Nanobody variants against a DUF433 domain-containing protein

Target, a DUF433 domain-containing protein: MKEAQLLQRIVVDPKVMAGKPVIRGTRLPVEYILKLLAHGATVEEILQEYSGLTHEDIQACLLFATRVLEKTDFMPLIASEE

Starting nanobody, numbered sequentially along the chain: EVQLVESGGGVVQPGGSLRLSCAASGFFVGLNDLYWYRQAAGIERELIAAILVFGSTYYVDSVKGRFTISRDNSENTMYLQMNSLRAEDTGLYYCATLRQESYSGPRKYWGQGTLVTVSS

The predicted pose of the binder on its target:
């Protein structure tokens, strides 16, 4: 499965956006992308707004959130990409 | 290029109404936080209304119940409906957006303003 490759698109760096998860190479927080989707933005609208992003970047945000939810009851560690 | 252009200002009697428009280009109004500010002579610009991406609206007490912020995604335009206008509402009205930029993070952008005069 290529989920590990997809998750590599998400980075957590204390020096970028106060350590919020962001899409690699940007200062766009994962939570911001997810909020847009939650309020009805389509993937196509987001990619038009942020033309440097790809479908895989959006998928990575969703997968990251899924992994956080899967681990909420026991392990708080998020993989470091420093 | 991000641009905001206000229109709809003018002279109106106390108790009257105006509708301001803020036409946006270079970004989608539905994906960005949007604001109206006003500036009376000799006073710093003040935030008077906001409409956030996730739908929350905010009004300062002095306009609450009289002003309504809204947006039309199909026209890429934000509006401010101003009712029951008072002399103290006179000023230059600015629209603004706070955008999440890909490489620089949050940045604020301003229009040039539209003048509203409430006078007898």
């Amino acid at each position: 499965m290529k989920e590990a490759q997809l998750l590599q698109r998400i980075v957590v760096d204390p020096k970028v956006m106060a350590g919020k998860p962001v899409i690699r190479g940007t200062r766009l927080p994962v939570e911001y992308i997810l909020k847009l989707l939650a309020h009805g933005a389509t993937v196509e609208e987001i990619l038009q707004e942020y033309s440097g992003l790809t479908h895989e970047d959006i998928q990575a945000c969703l997968l990251f959130a899924t992994r956080v939810l899967e681990k909420t009851d026991f392990m708080p560690l998020i993989a470091s990409e420093e | 290029e991000v641009q905001l252009v206000e229109s709809g200002g003018g002279v109106v009697q106390p108790g009257g109404s105006l509708r301001l428009s803020c036409a946006a280009s270079g970004f989608f109004v539905g994906l960005n936080d949007l604001y109206w500010y006003r500036q009376a002579a000799g006073i710093e610009r003040e935030l008077i209304a906001a409409i956030l991406v996730f739908g929350s609206t905010y009004y300062v007490d002095s306009v609450k119940g009289r002003f309504t912020i809204s947006r039309d995604n199909s026209e890429n335009t934000m509006y401010l409906q101003m009712n029951s206008l008072r002399a103290e509402d006179t000023g230059l009205y600015y629209c603004a957006t706070l955008r999440q930029e890909s490489y620089s993070g949050p940045r604020k952008y301003w229009g040039q303003g539209t003048l509203v005069t409430v006078s007898s």

All structures and binding effects here are computed rather than measured, so they may be mistaken.

Q: What does Q100P, in the nanobody's CDR3, do to the starting design?

A: Predicted binding is weaker. Q100 rests against target Y32 and makes a backbone hydrogen bond to target Y50. With proline, the nanobody cannot be placed on the target reliably, so there are no new contacts to compare. The starting design remains the current lead.

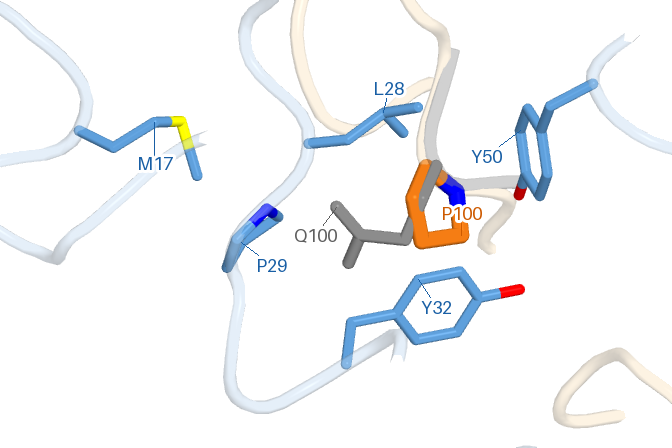
Q100P with target M17, L28, P29, Y32 and Y50, showing the old side chain in gray, the new one in orange and target residues in blue. Throughout, dashed lines are the polar contacts of just the one model drawn; the discussion ignores those that don't recur across predictions.

Q: How does G105Y, further along CDR3, fare?

A: Predicted binding is about the same. Glycine only grazes target R27, while tyrosine lies against target M17 and R27 and hydrogen bonds to the latter. Elsewhere, target L36 trades contact with binder L31 for contact with binder F54. The added contacts bring no clear benefit, and glycine stays.

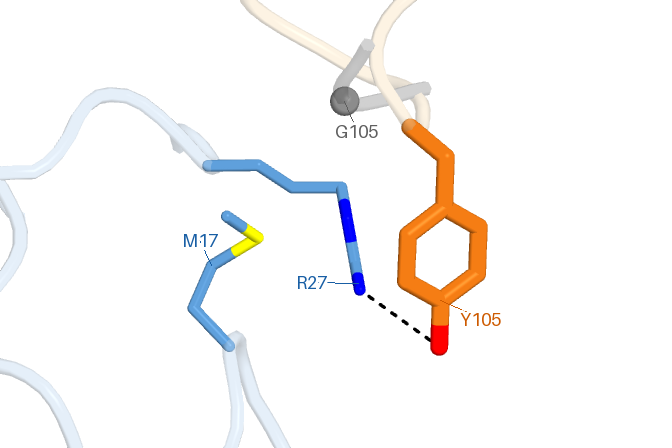
G105Y beside target M17 and R27.

Q: What happens with S102F in CDR3?

A: This replacement is expected to help. Serine touches target L28 and shares a backbone-to-backbone hydrogen bond with target R27. Phenylalanine keeps both and also reaches target T26, Y50, G52 and L53, although binder Y103 loses touch with T26. The larger side chain probably covers a fairly nonpolar patch that serine leaves open. The S102F variant becomes the current lead.

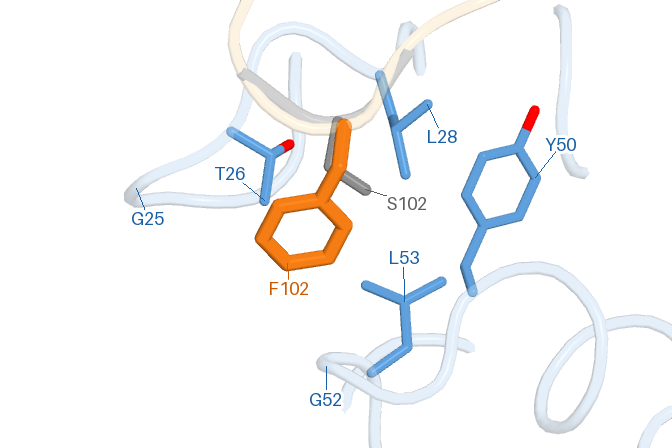
S102F among target G25, T26, L28, Y50, G52 and L53.

Q: What if the same position takes a negative charge, with F102D?

A: Predicted binding is far weaker. Aspartate retains the backbone bond to target R27 and contact with L28 and Y50, but gives up T26, G52 and L53. It covers less of the patch, and shielding a charge from water there is likely costly. The lead keeps F102.

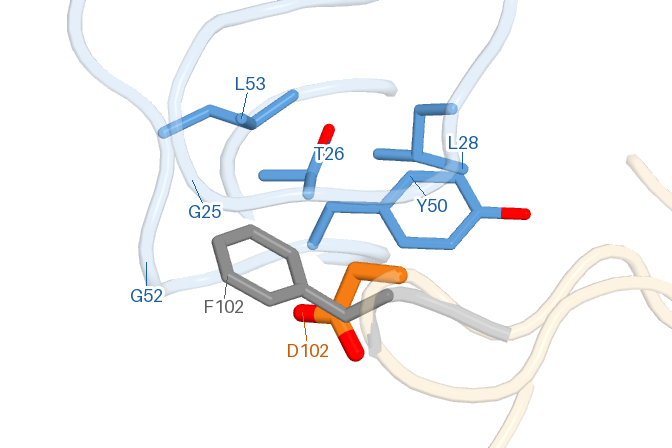
F102D with target G25, T26, L28, Y50, G52 and L53.

Q: How does the CDR3 pair F102V/P106V compare with the current lead?

A: The pair is expected to hurt, and it is dropped. V102 keeps the backbone bond and touches target T26, L28 and Y50, but falls short of G52 and L53. V106 loses proline's contact with target M17. Binder Q100 and Y103 gain contacts with target P29 and T26, respectively, which apparently do not compensate. Either replacement, or both, could be responsible.

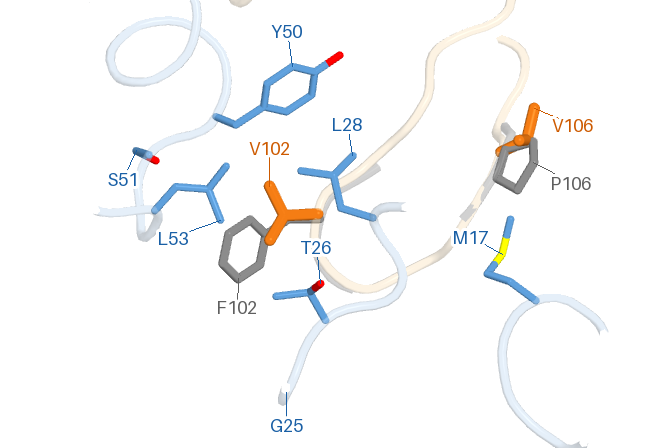
F102V/P106V with target M17, G25, T26, L28, Y50, S51 and L53.

Q: What comes of G105P in CDR3?

A: The variant has weaker predicted binding and is set aside. In the current lead, G105 just brushes target M17 and R27. Proline settles against R27, but binder P106 loses M17, and binder R99 loses its hydrogen bond to the backbone of target E49. Proline's constrained ring may alter how the loop sits.

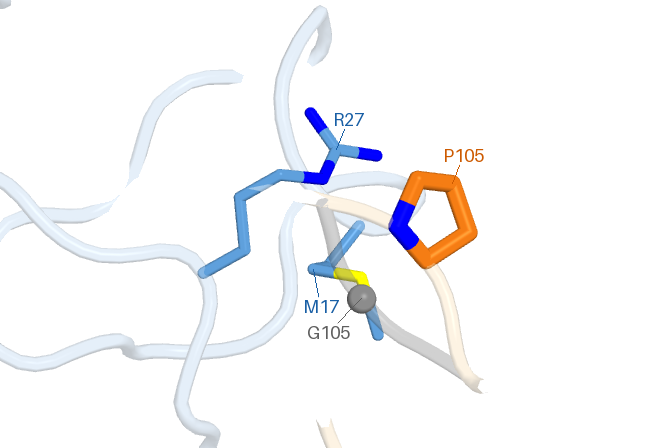
G105P near target M17 and R27.

Q: What about F27N/P106N, which changes CDR1 and CDR3 together?

A: Predicted binding drops sharply. In the lead, binder F27 makes only glancing contact with target E49, and P106 leans on target M17. With polar asparagines in both places, no dependable bound arrangement emerges. This variant alone cannot divide the blame, and neither replacement is kept.

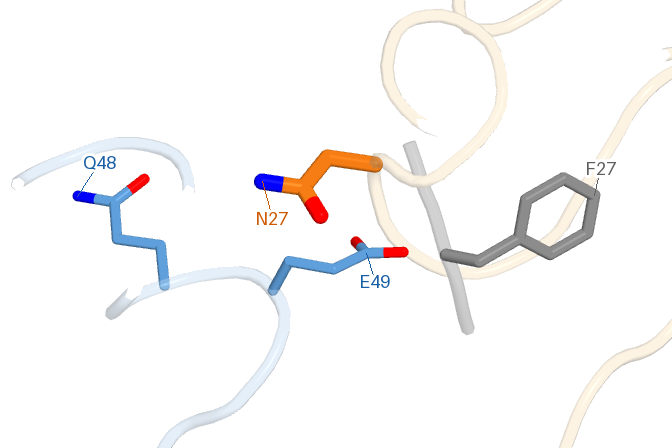
F27N near target Q48 and E49, with the variant laid onto the earlier design's pose.

Q: And P106N by itself?

A: It is expected to hurt, so proline stays. Asparagine finds no lasting contact to replace the one with target M17, and binder R99 loses its bond to the backbone of target E49. Proline may both shape the loop and suit the nonpolar methionine. The loss is smaller than with F27N/P106N, suggesting that F27N added to that pair's effect.

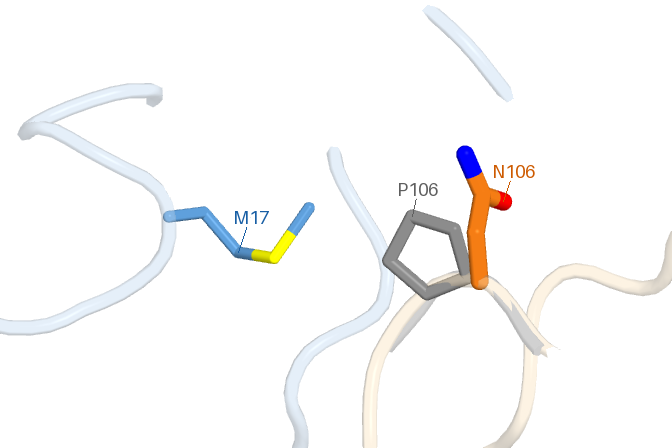
P106N beside target M17.

Q: What is the effect of removing a CDR3 charge with E101Q?

A: Predicted binding weakens, and E101 is retained. Glutamate and glutamine both merely skim target R27 and L28. Elsewhere, binder F54 loses contact with target K35, and P106 with target M17. The effect may be indirect, since the contacts at position 101 do not explain it.

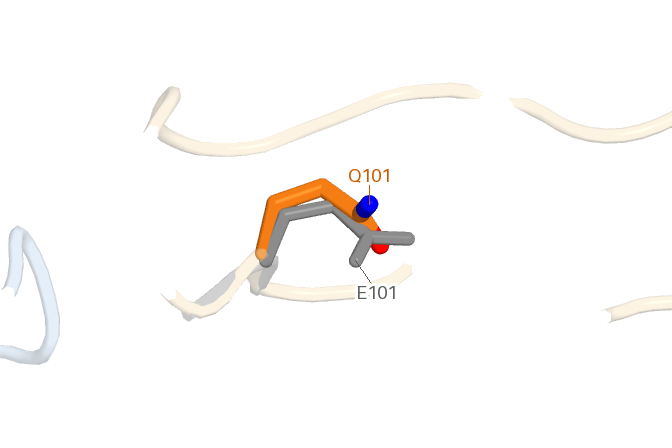
E101Q, with no target residue close enough to be drawn.

Q: What about adding a CDR3 charge with S104D?

A: There is no clear change in predicted binding. Aspartate could in principle pair with target R27, but like serine it hardly reaches that residue, and no salt bridge appears. The lead keeps S104.

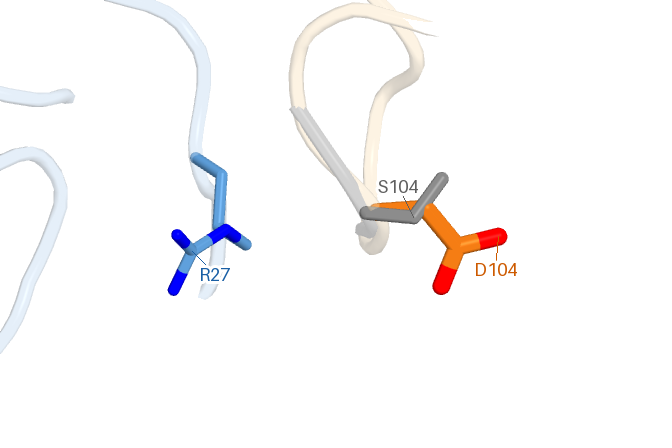
S104D near target R27.

Q: How does N32K, in CDR1, turn out?

A: This replacement is expected to hurt. Binder N32 hydrogen bonds to target E49. Lysine makes a salt bridge with E49 and a hydrogen bond to target Y32, while binder L31 loses contact with target E45. The new bonds look attractive, but the longer, charged side chain may be harder to accommodate where binder R99 already pairs with E49. N32 stays.

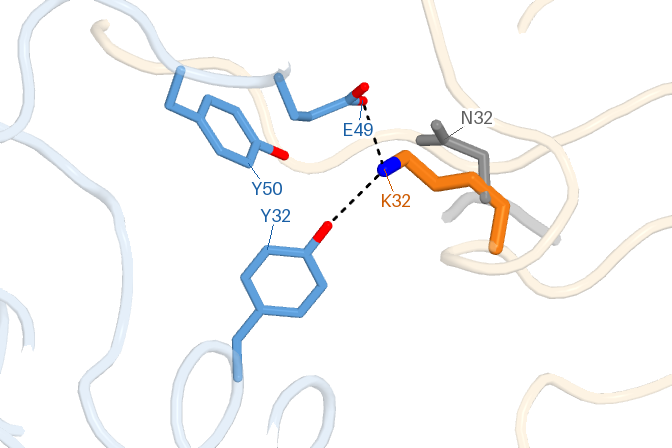
N32K with target Y32, E49 and Y50.

Q: What does Q100P do now that the lead carries F102?

A: Predicted binding is again weaker, and glutamine stays. This time the complex can be modelled, and proline preserves both the contact with target Y32 and the backbone hydrogen bond to target Y50. The contacts do not account for the loss, though proline's restricted backbone might suit this part of the loop poorly.

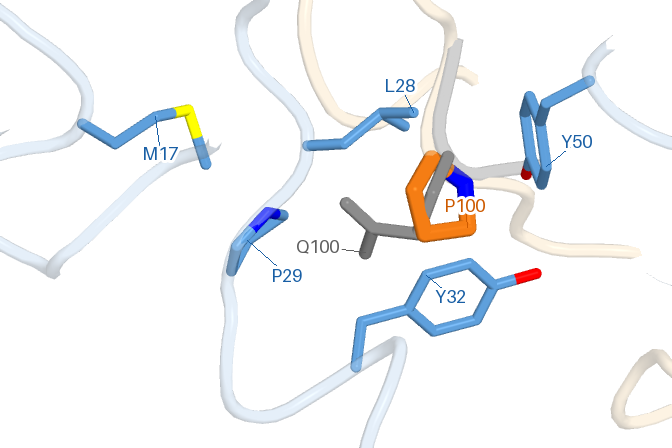
Q100P with target M17, L28, P29, Y32 and Y50.

Q: What follows from G105E in CDR3?

A: Binding is predicted to be weaker. Where glycine only brushes target M17 and R27, glutamate lies along R27 and forms a salt bridge with it. Binder R99 meanwhile loses its bond to the backbone of target E49. The new charge pair may not repay the cost of shedding water or adjusting the loop, and it is not carried forward.

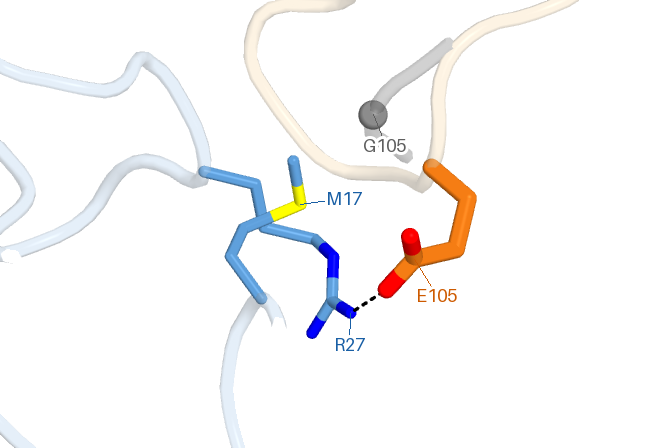
G105E beside target M17 and R27.

Q: How does the current lead respond to R99G in CDR3?

A: Predicted binding is much weaker. Arginine holds target E49 through a salt bridge and a hydrogen bond to its backbone. Glycine has no side chain to pair with that charge, and the variant has no reliable placement on the target. R99 appears to be an anchor and is kept.

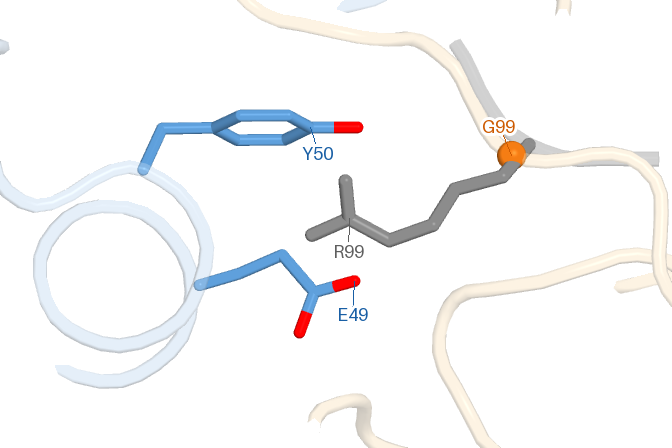
R99G with target E49 and Y50.

Q: What does a different ring, F102H, do in CDR3?

A: It is expected to hurt a great deal, so F102 stays. Histidine touches the same target residues as phenylalanine, T26, L28, Y50, G52 and L53, and keeps the backbone bond to R27. Binder R99 loses its bond to the backbone of target E49. With contacts so similar, a plausible cause is that the polar ring is a poor match for this patch.

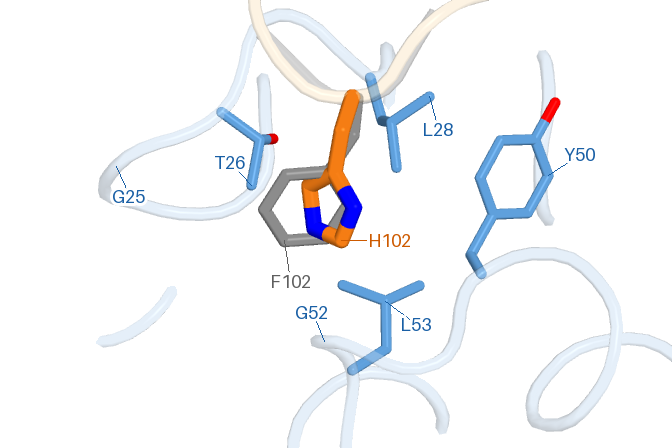
F102H among target G25, T26, L28, Y50, G52 and L53.

Q: Where does G105W leave the design?

A: It leaves predicted binding weaker. Tryptophan presses against target M17, which glycine hardly touches, while neighboring binder P106 loses its own contact with M17. The bulky ring may simply displace a useful contact. Glycine is retained.

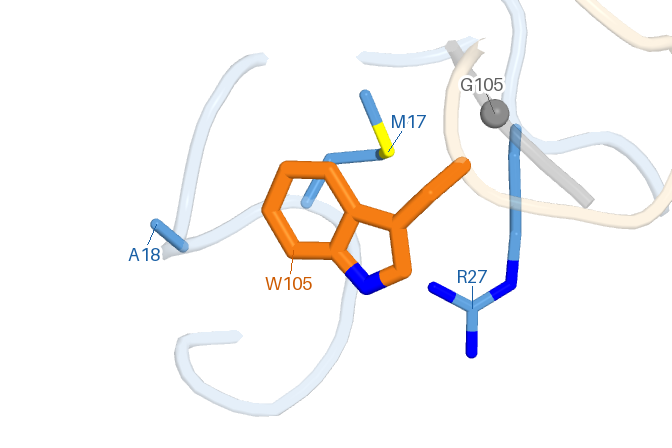
G105W with target M17, A18 and R27.

Q: What happens with F102L?

A: Predicted binding is stronger, and this variant becomes the current lead. Leucine keeps the contacts with target T26, L28, Y50, G52 and L53, along with the backbone bond to R27. Binder Y103 regains target T26. Leucine may cover the nonpolar patch while leaving its neighbor more room. Binder R99 loses its bond to the backbone of target E49 here too, so that loss alone is a doubtful explanation for earlier setbacks.

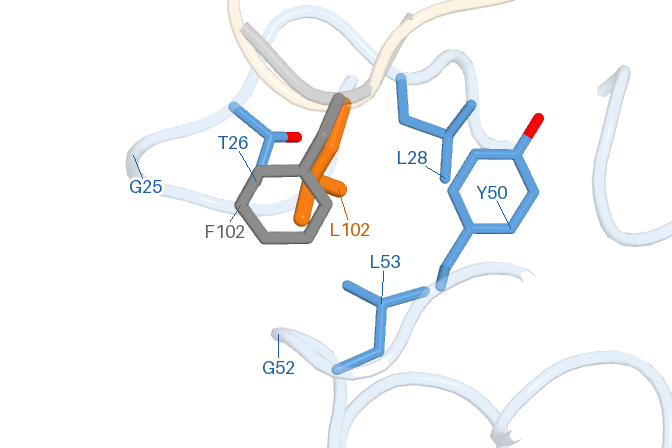
F102L among target G25, T26, L28, Y50, G52 and L53.

Q: How does G30K/F54S, in CDR1 and CDR2, compare?

A: Together these replacements are expected to help, and both join the current lead. Binder G30 has no stable target contact, whereas lysine lies against target E45 and forms a salt bridge with it. Binder F54 touches target K35 and H39, and serine keeps only H39. Binder L31 gains target L36 and loses E45. A positive charge plausibly suits this acidic stretch of helix, but neither replacement is tested alone, so the credit belongs to the pair.

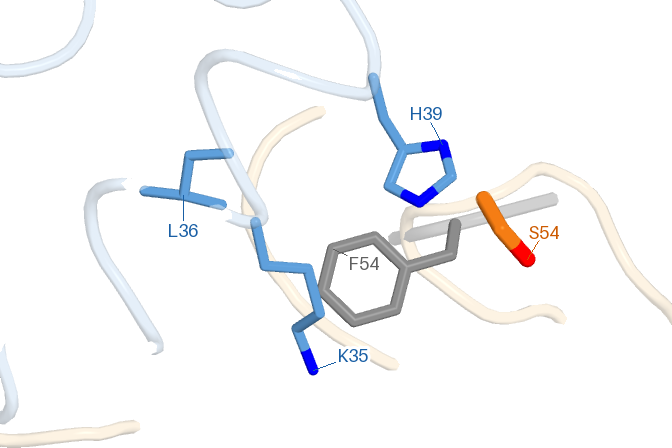
F54S with target K35, L36 and H39.

Q: What does S104E do in CDR3?

A: Predicted binding is essentially unchanged. Despite its length, glutamate only grazes target R27, just as serine does. Binder L31 recovers contact with target E45 without an evident benefit, and S104 stays.

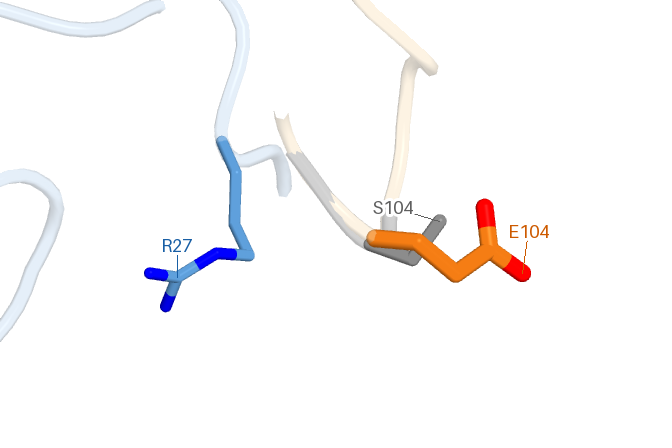
S104E near target R27.

The best design in the series carries G30K/F54S/S102L relative to the start. Its predicted binding is far stronger, and its interface is modelled with confidence.

Its sequence: EVQLVESGGGVVQPGGSLRLSCAASGFFVKLNDLYWYRQAAGIERELIAAILVSGSTYYVDSVKGRFTISRDNSENTMYLQMNSLRAEDTGLYYCATLRQELYSGPRKYWGQGTLVTVSS

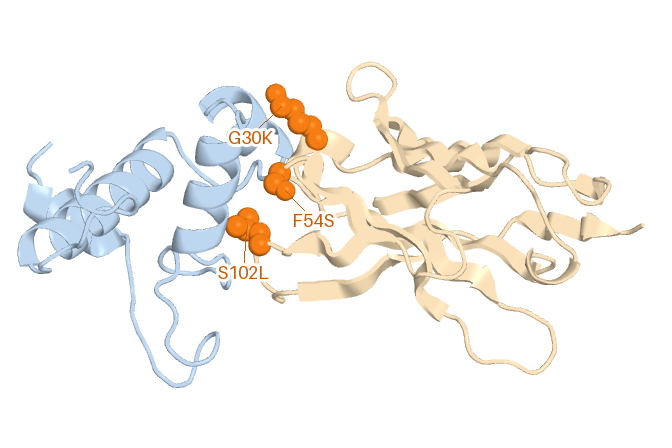
The whole final complex, with the target in pale blue, the binder in pale orange and the side chains that differ from the start as orange spheres.

The predictions favor a sizeable nonpolar side chain at binder position 102, covering target T26, L28, Y50, G52 and L53 while the backbone bonds to R27. Leucine does best, phenylalanine beats serine, and aspartate and histidine are choices to avoid.

They also favor keeping the binder residues gathered around target E49: arginine at 99 for the salt bridge, and asparagine rather than lysine at 32. Binder F28 and L31 also touch E49, and V53 meets target L36 and H39, though these positions are not varied. Lysine at 30, facing target E45, is favored in combination with serine at 54, beside target H39. Binder F27 is probably worth preserving.

In the rest of CDR3, the predictions favor glutamine over proline at 100, against target Y32 and Y50, glutamate over glutamine at 101, and proline at 106 against target M17. Position 104 tolerates acidic side chains without gaining from them. At 105, nothing tried beats glycine: tyrosine is neutral in the starting design, while proline, glutamate and tryptophan are expected to hurt alongside F102. An extra contact or salt bridge is not sufficient reason to keep a replacement, since several variants gain one and still have weaker predicted binding.